# Refining a nanobody against a Pseudomonas AraC effector-binding domain

The starting design is a nanobody with this sequence: QVQLVESGGGLVQVGGSLRLSCVVSGSISEIYVIGWYRQAPGKRREMVADILSDIFTFYAGSVKGRFTISRDNAKKTSYLQMNNVKPEDTGVYYCRLIQRNDYWGQGTQVTVSS

Its target is a Pseudomonas AraC effector-binding domain-containing protein, possibly just one domain of it: MGLSGRDASIYKETTMPLSITELPAFTVMGLEYTGDGQGGSIAQLWHDVTHRLAELQLPSAPQQWFGLTLGPPPGALRYLAGIKVDENTPVPEGMLRYTVPAQKYLQFTHIGTTDTLPDTYEYLYARVLPERGLEPKKAVSFERYDEHFKGPDNPASEVNLYIPIY

Backbone model:
């Protein structure tokens, strides 16, 4: 059974890779990176956050992981990798907590390695959003990782992308 | 008290394969990192691979594509599948468990011969 008491994998049979959804505000706790995003820096951030969260002895294993883009290119990338927590969760030393506001999103499921995520984002911004008459919002976007993520180098991995829209 | 026991080491020919196992005894947190490090003679101990939640795997560049880490939570066991081994893979391989405390096994020797 493991963690399958709330097993999202059994609900996947006909999930479309693209949808429009509104989400309530939610809070992520983790580690932040600021920089150009090069040289494996985001992968190193994820490595660091997994080690840090293991040290905290959380009462239950998280079923979902979040990557928030707080300051997208062309400026400096600000990226927060972590887990969903209650908005009043105490922040351990060296970590940050960020509340994403209630927003409307274009949701898209990326299938592939994380190295191909930039191609997917280019496709969404250059083709999908304009062709559907959707206007991207200059606000926090994020990635959501669940049990369908099989690691960064597995071509069958799924990464759920959320682009804020008007 | 947490203890880690590695097994599966030994002599392997260049280009061959070997599977290491690490069995954890004692209390394991709901979230933990388990991984493998190695130390060649005269070198510092280096990370080879680790894994959290069966979905976040990390590999040293020198082993990426050749080694695969996995774990079996029911058996409290981590595996390191070593394929296409090279002479530079020779060393003592240590299992490491990260939770509130940092735990290490005693190591298992891997020797790659030509």
């Amino acid at each position: 059974m493991g963690l399958s008491g709330r097993d999202a994998s059994i609900y996947k049979e006909t999930t479309m890779p693209l949808s429009i959804t509104e989400l309530p505000a939610f809070t992520v706790m983790g580690l932040e990176y600021t920089g150009d995003g090069q040289g494996g820096s985001i992968a190193q951030l994820w490595h660091d956050v997994t080690h840090r969260l293991a040290e905290l002895q959380l009462p239950s294993a998280p079923q979902q992981w979040f990557g928030l883009t707080l300051g997208p290119p062309p400026g400096a990338l600000r990226y927060l990798a972590g887990i969903k927590v209650d908005e009043n969760t105490p922040v351990p030393e060296g970590m940050l907590r960020y509340t994403v506001p209630a927003q409307k999103y274009l949701q898209f499921t990326h299938i592939g390695t994380t190295d191909t995520l930039p191609d997917t984002y280019e496709y969404l911004y250059a083709r999908v959003l304009p062709e559907r008459g959707l206007e991207p919002k200059k606000a926090v976007s994020f990635e959501r990782y669940d049990e369908h993520f099989k690691g960064p180098d597995n071509p069958a991995s799924e990464v759920n992308l959320y682009i804020p829209i008007y | 008290q947490v203890q880690l026991v590695e097994s599966g080491g030994g002599l392997v020919q260049v280009g061959g394969s070997l599977r290491l196992s690490c069995v954890v005894s004692g209390s394991i947190s709901e979230i933990y990192v388990i991984g493998w490090y190695r130390q060649a003679p005269g070198k510092r101990r280096e990370m080879v691979a680790d894994i959290l939640s069966d979905i976040f795997t990390f590999y040293a560049g020198s082993v990426k594509g050749r080694f695969t880490i996995s774990r079996d939570n029911a058996k409290k066991t981590s595996y390191l599948q070593m394929n296409n081994v090279k002479p530079e893979d020779t060393g003592v391989y240590y299992c490491r468990l990260i939770q509130r405390n940092d735990y290490w096994g005693q190591g298992t020797q891997v020797t790659v011969s030509s």

All structures and binding outcomes here are computed, and none comes from an experiment. Residues are numbered sequentially along each chain, not by an antibody scheme.

The nanobody sits against a target helix and nearby loops. In CDR2, L52, I55, F56 and F58 cover a largely aromatic patch formed by target W46, H47, T50, W65 and F149, while binder D50 hydrogen-bonds to target H47 and H51. CDR1 lies along the target loop from Q57 to P62, and CDR3 meets target H51 and Q57. Framework K64 forms a salt bridge with target D153. Each round modifies the incumbent, the best design so far.

## Round 1

The replacements are F to Y at position 56 and F to W at position 58. Both phenylalanines touch target W46 and T50; the first also reaches W65 and F149, the second H47. The variant is predicted to bind far worse and has no reliable pose. The patch may lack room for larger rings, though neither replacement is tested alone.

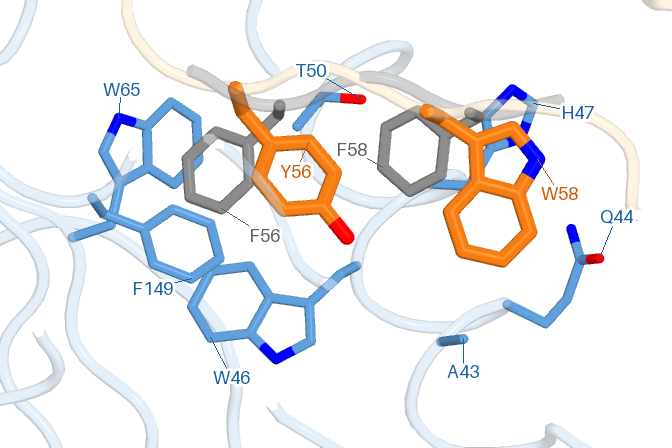
F to Y at position 56 and F to W at position 58, with old side chains gray, new ones orange, and target residues including W46, H47 and W65 blue. Only one of the repeated predictions is pictured each time, with dashes for its possible hydrogen bonds; some don't hold up in repeat predictions, and the text doesn't count them.

## Round 2

S to L at position 53 accompanies F to L at position 58. The serine grazes target W65, while the ring rests on W46, H47 and T50. The modelled interface deteriorates sharply, leaving no trustworthy placement. Either the lost ring or the added bulk at 53 could be responsible.

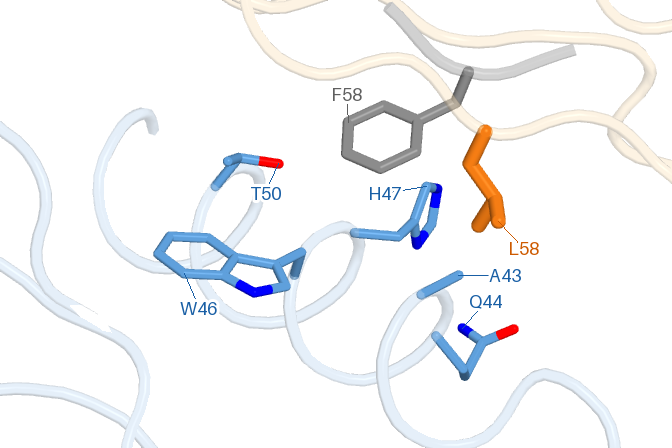
F to L at position 58, beside target W46, H47 and T50.

## Round 3

This round combines I to M at position 55 with R to Y at position 100. The isoleucine contacts target F149, and the arginine lies against target Q57 and hydrogen-bonds to it. The pair is predicted to strengthen binding greatly, and the variant becomes the incumbent.

Binder M55 and Y100 keep the same partners, without the hydrogen bond. Binder E30 loosens from target P59 and S60, and binder I31 leaves target W65. Flexible methionine may fit its aromatic neighbour better, but the contacts do not explain the gain or assign it to either replacement.

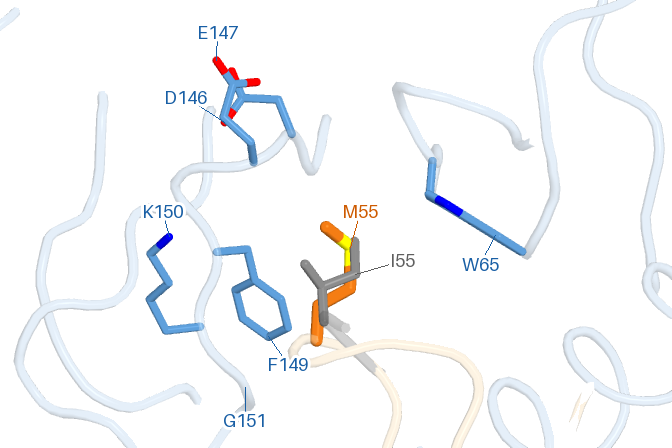
I to M at position 55, near target W65, D146 and F149.

## Round 4

I to S at position 98 alters a side chain that leans on target H51. This is predicted to weaken binding severely. Serine only skims target H51 and A54, so it is probably too small and polar to cover the histidine ring.

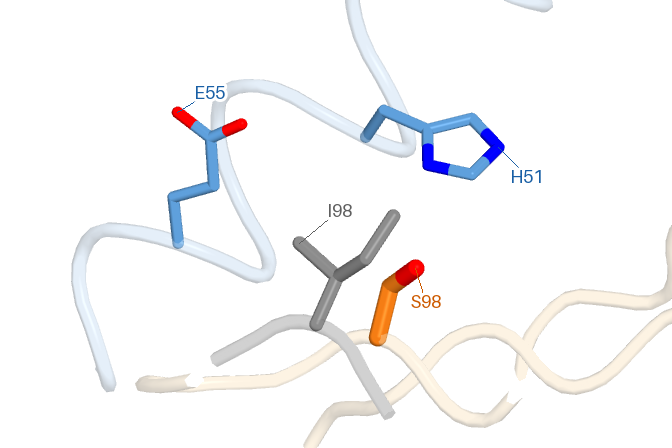
I to S at position 98, with target H51 and E55.

## Round 5

Binder F56, now resting on target W46, T50 and W65, undergoes F to P at position 56. The design is predicted to bind much worse, and no dependable pose emerges. Proline removes the aromatic ring and may also distort the CDR2 backbone.

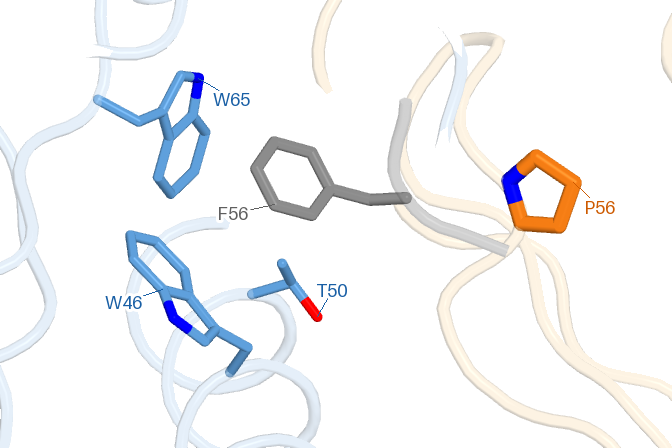
F to P at position 56, overlaid on the earlier pose beside target W46, T50 and W65.

## Round 6

F to V at position 56 changes the same contact with target W46, T50 and W65. The replacement is predicted to impair binding heavily. The placement becomes uncertain, perhaps because valine, although hydrophobic, is too short to span the two tryptophans.

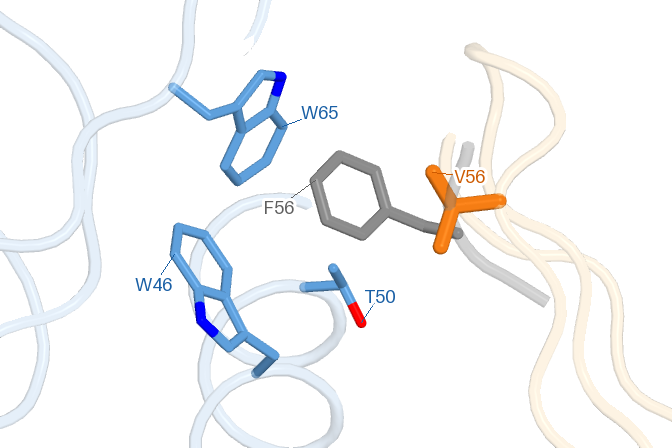
F to V at position 56, overlaid on the earlier pose near target W46, T50 and W65.

## Round 7

D to G at position 50 comes with I to L at position 98. The aspartate hydrogen-bonds to target H47 and H51, and the isoleucine touches the latter. Together they are predicted to diminish binding greatly, with no settled pose. Glycine cannot supply those side-chain hydrogen bonds, a plausible cause, though leucine's different branching may contribute.

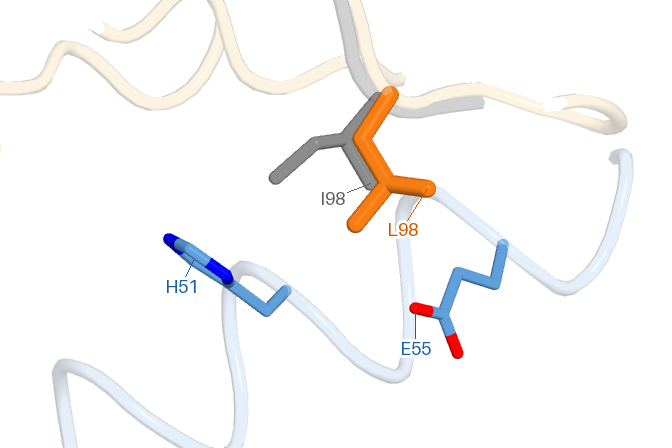
I to L at position 98, overlaid on the earlier pose by target H51 and E55.

## Round 8

M to H at position 55 exchanges the residue lying against target F149. The modelled interface deteriorates badly, and new contacts cannot be assigned. A rigid, polar ring presumably suits this spot less than nonpolar methionine or isoleucine does.

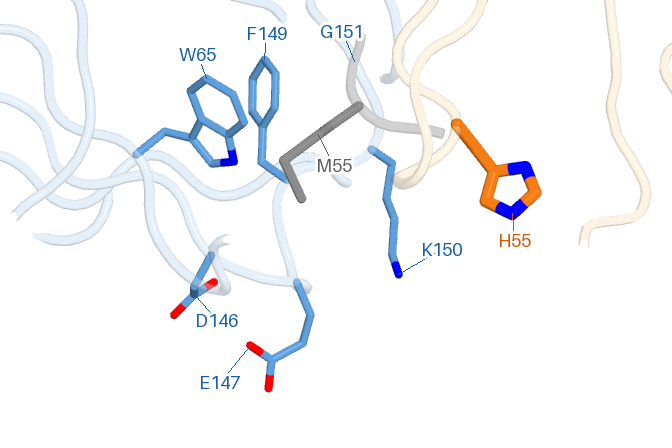
M to H at position 55, overlaid on the earlier pose near target D146 and F149.

## Round 9

I to A at position 98 revisits the contact with target H51. The variant is predicted to bind far worse and lacks a credible pose. Since nonpolar alanine fares poorly just as serine does, lost bulk seems a better explanation than polarity alone.

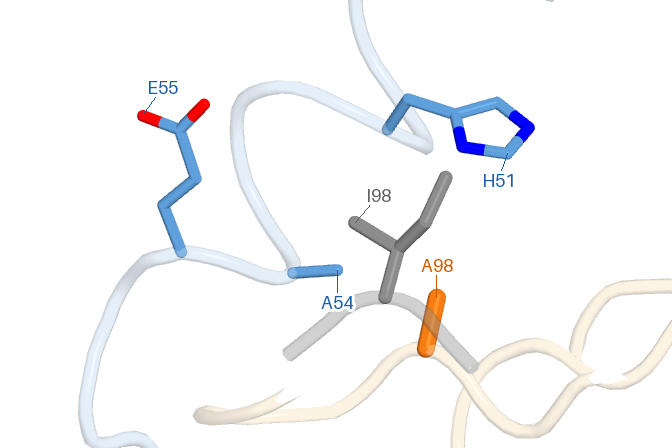
I to A at position 98, with target H51, A54 and E55.

## Round 10

F to L at position 56 replaces the ring that meets target W46, T50 and W65. This is predicted to weaken binding. Leucine retains only target W65, while binder E30 regains target S60. The penalty is milder than with valine or proline, suggesting that a longer hydrophobic side chain partly substitutes for the ring.

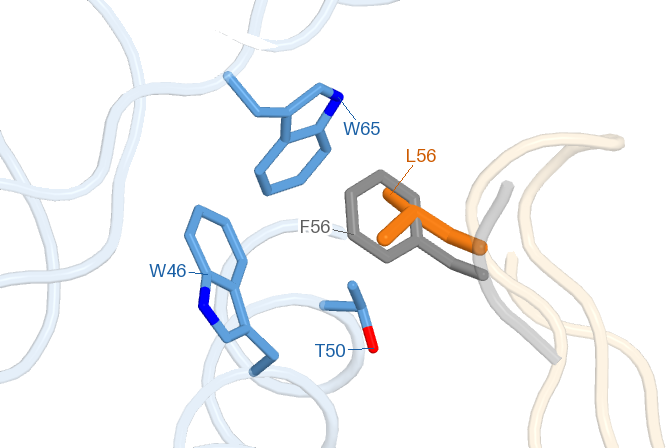
F to L at position 56, among target W46, T50 and W65.

## Round 11

D to T at position 50 changes the hydrogen-bond partner of target H47 and H51. On its own, it is predicted to impair binding severely, and no reliable pose remains. Threonine's single hydroxyl probably cannot bridge two histidines as a carboxylate can.

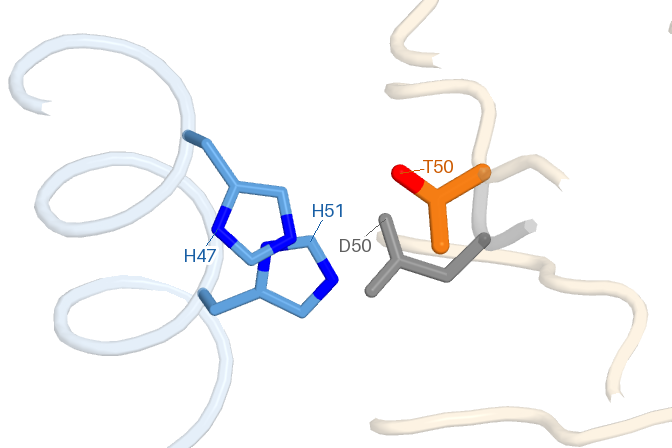
D to T at position 50, beside target H47 and H51.

## Round 12

F to Y at position 56 is paired with Q to I at position 99. The ring contacts target W46, T50 and W65, whereas the glutamine merely brushes A54 and E55. The design is predicted to bind much worse and cannot be placed with confidence. Burying tyrosine's hydroxyl may be costly, but an effect of position 99 cannot be excluded.

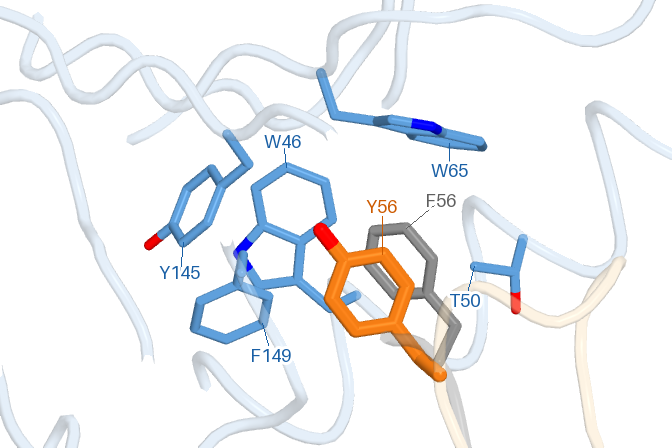
F to Y at position 56, overlaid on the earlier pose near target W46, W65 and F149.

## Round 13

D to V at position 50 joins F to Y at position 56. The old residues engage the target's H47 and H51, and its W46, T50 and W65, respectively. The modelled interface deteriorates steeply, with no convincing pose. Valine's inability to hydrogen-bond through its side chain could suffice, so tyrosine's share remains unknown.

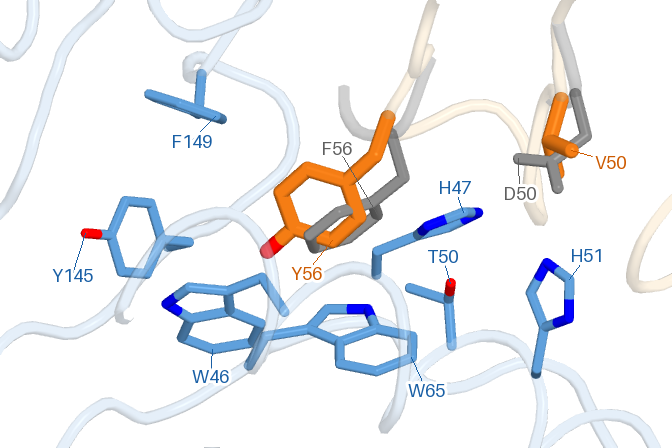
D to V at position 50 and F to Y at position 56, overlaid on the earlier pose by target W46, H47, H51 and W65.

## Round 14

E to D at position 30 shortens a side chain in glancing contact with target P59, S60 and A61. The replacement is predicted to improve binding and is carried into the incumbent. Aspartate only grazes target P59. It keeps the charge and may cost less flexibility on binding, but its contacts offer no clear explanation.

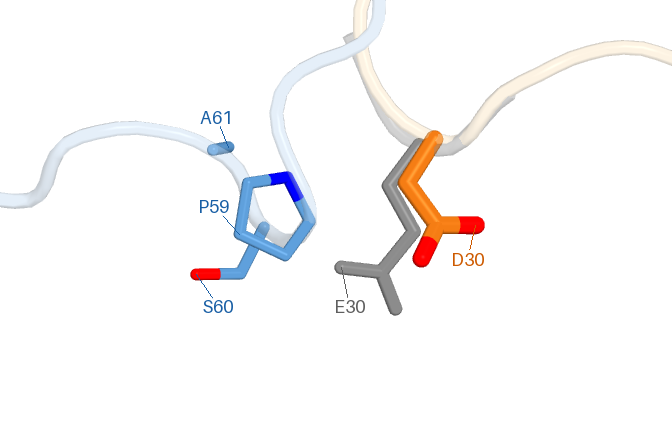
E to D at position 30, alongside target P59, S60 and A61.

## Round 15

The replacements are I to V at position 98 and Y to T at position 100. In the incumbent, the isoleucine touches target H51 and E55, and the tyrosine Q57. The pair is predicted to diminish binding sharply.

Threonine still meets target Q57, but valine only skims H51, A54 and E55. Binder I31 gains target A54 and A61, binder M55 gains target W65, and binder V33 loses target T50. Looser packing at 98 would fit the serine and alanine results, although the lost tyrosine ring may also matter.

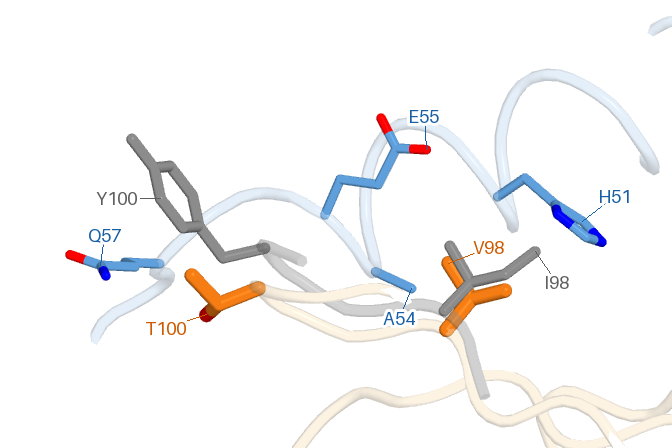
I to V at position 98 and Y to T at position 100, with target H51, E55 and Q57.

## Round 16

D to K at position 30 accompanies I to V at position 31. The aspartate brushes target P59, and the isoleucine rests on L58 and P62. The variant is predicted to bind about as well, so the incumbent stays. Lysine contacts target P59 and S60, and valine L58 and A61. This edge may be tolerant, or the two effects may cancel.

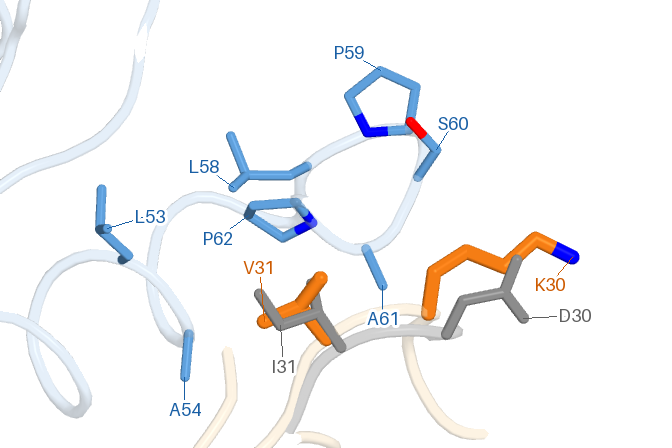
D to K at position 30 and I to V at position 31, along target L58 to P62.

## Round 17

V to S at position 33 comes with Y to N at position 100. The valine lies against target T50 and H51, and the tyrosine against Q57. These replacements are predicted to weaken binding greatly, leaving the pose unresolved. Both trade packing surface for a smaller polar group, a likely cost that cannot be divided between them.

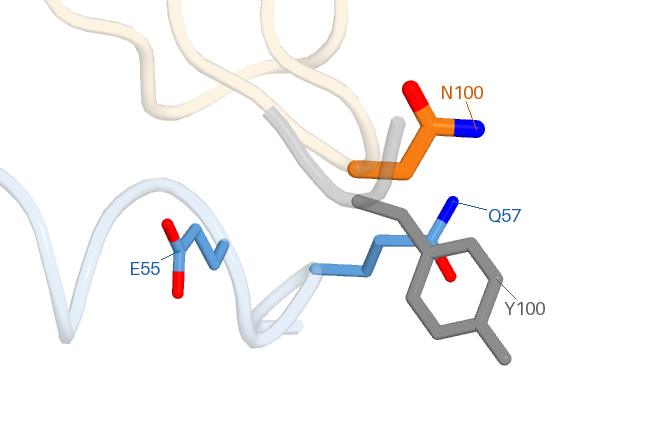
Y to N at position 100, near target E55 and Q57.

## What this target wants from a binder

The best design carries E to D at position 30, I to M at position 55 and R to Y at position 100. It is predicted to bind far better than the start, with moderate confidence in the modelled interface.

Its sequence is: QVQLVESGGGLVQVGGSLRLSCVVSGSISDIYVIGWYRQAPGKRREMVADILSDMFTFYAGSVKGRFTISRDNAKKTSYLQMNNVKPEDTGVYYCRLIQYNDYWGQGTQVTVSS

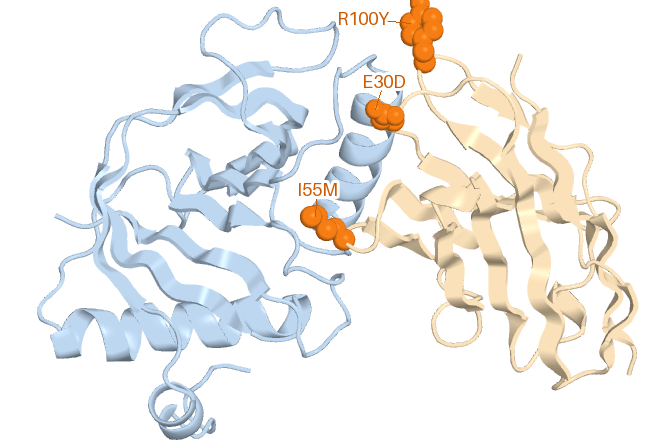
The final complex, with the target pale blue, the binder pale orange, and side chains that differ from the start as orange spheres.

The predictions favor a hydrophobic CDR2 face, with L52, F56 and F58 over target W46, H47, T50 and W65, and methionine at 55 against target D146 and F149. They also favor aspartate at 50 to bridge target H47 and H51, and isoleucine at 98 to cover target H51 and E55. Binder Y100 meets target Q57, though its benefit is inseparable from that of M55. Binder V33 rests on the helix, and binder K64 keeps its untested salt bridge to target D153.

Positions 30 and 31 appear more permissive, with aspartate preferred to glutamate at 30. The predictions argue against smaller side chains at 56 or 98, histidine at 55 and giving up the carboxylate at 50. Tyrosine at 56 and replacements at 33 or 58 also look unfavorable, but that evidence comes only from paired changes.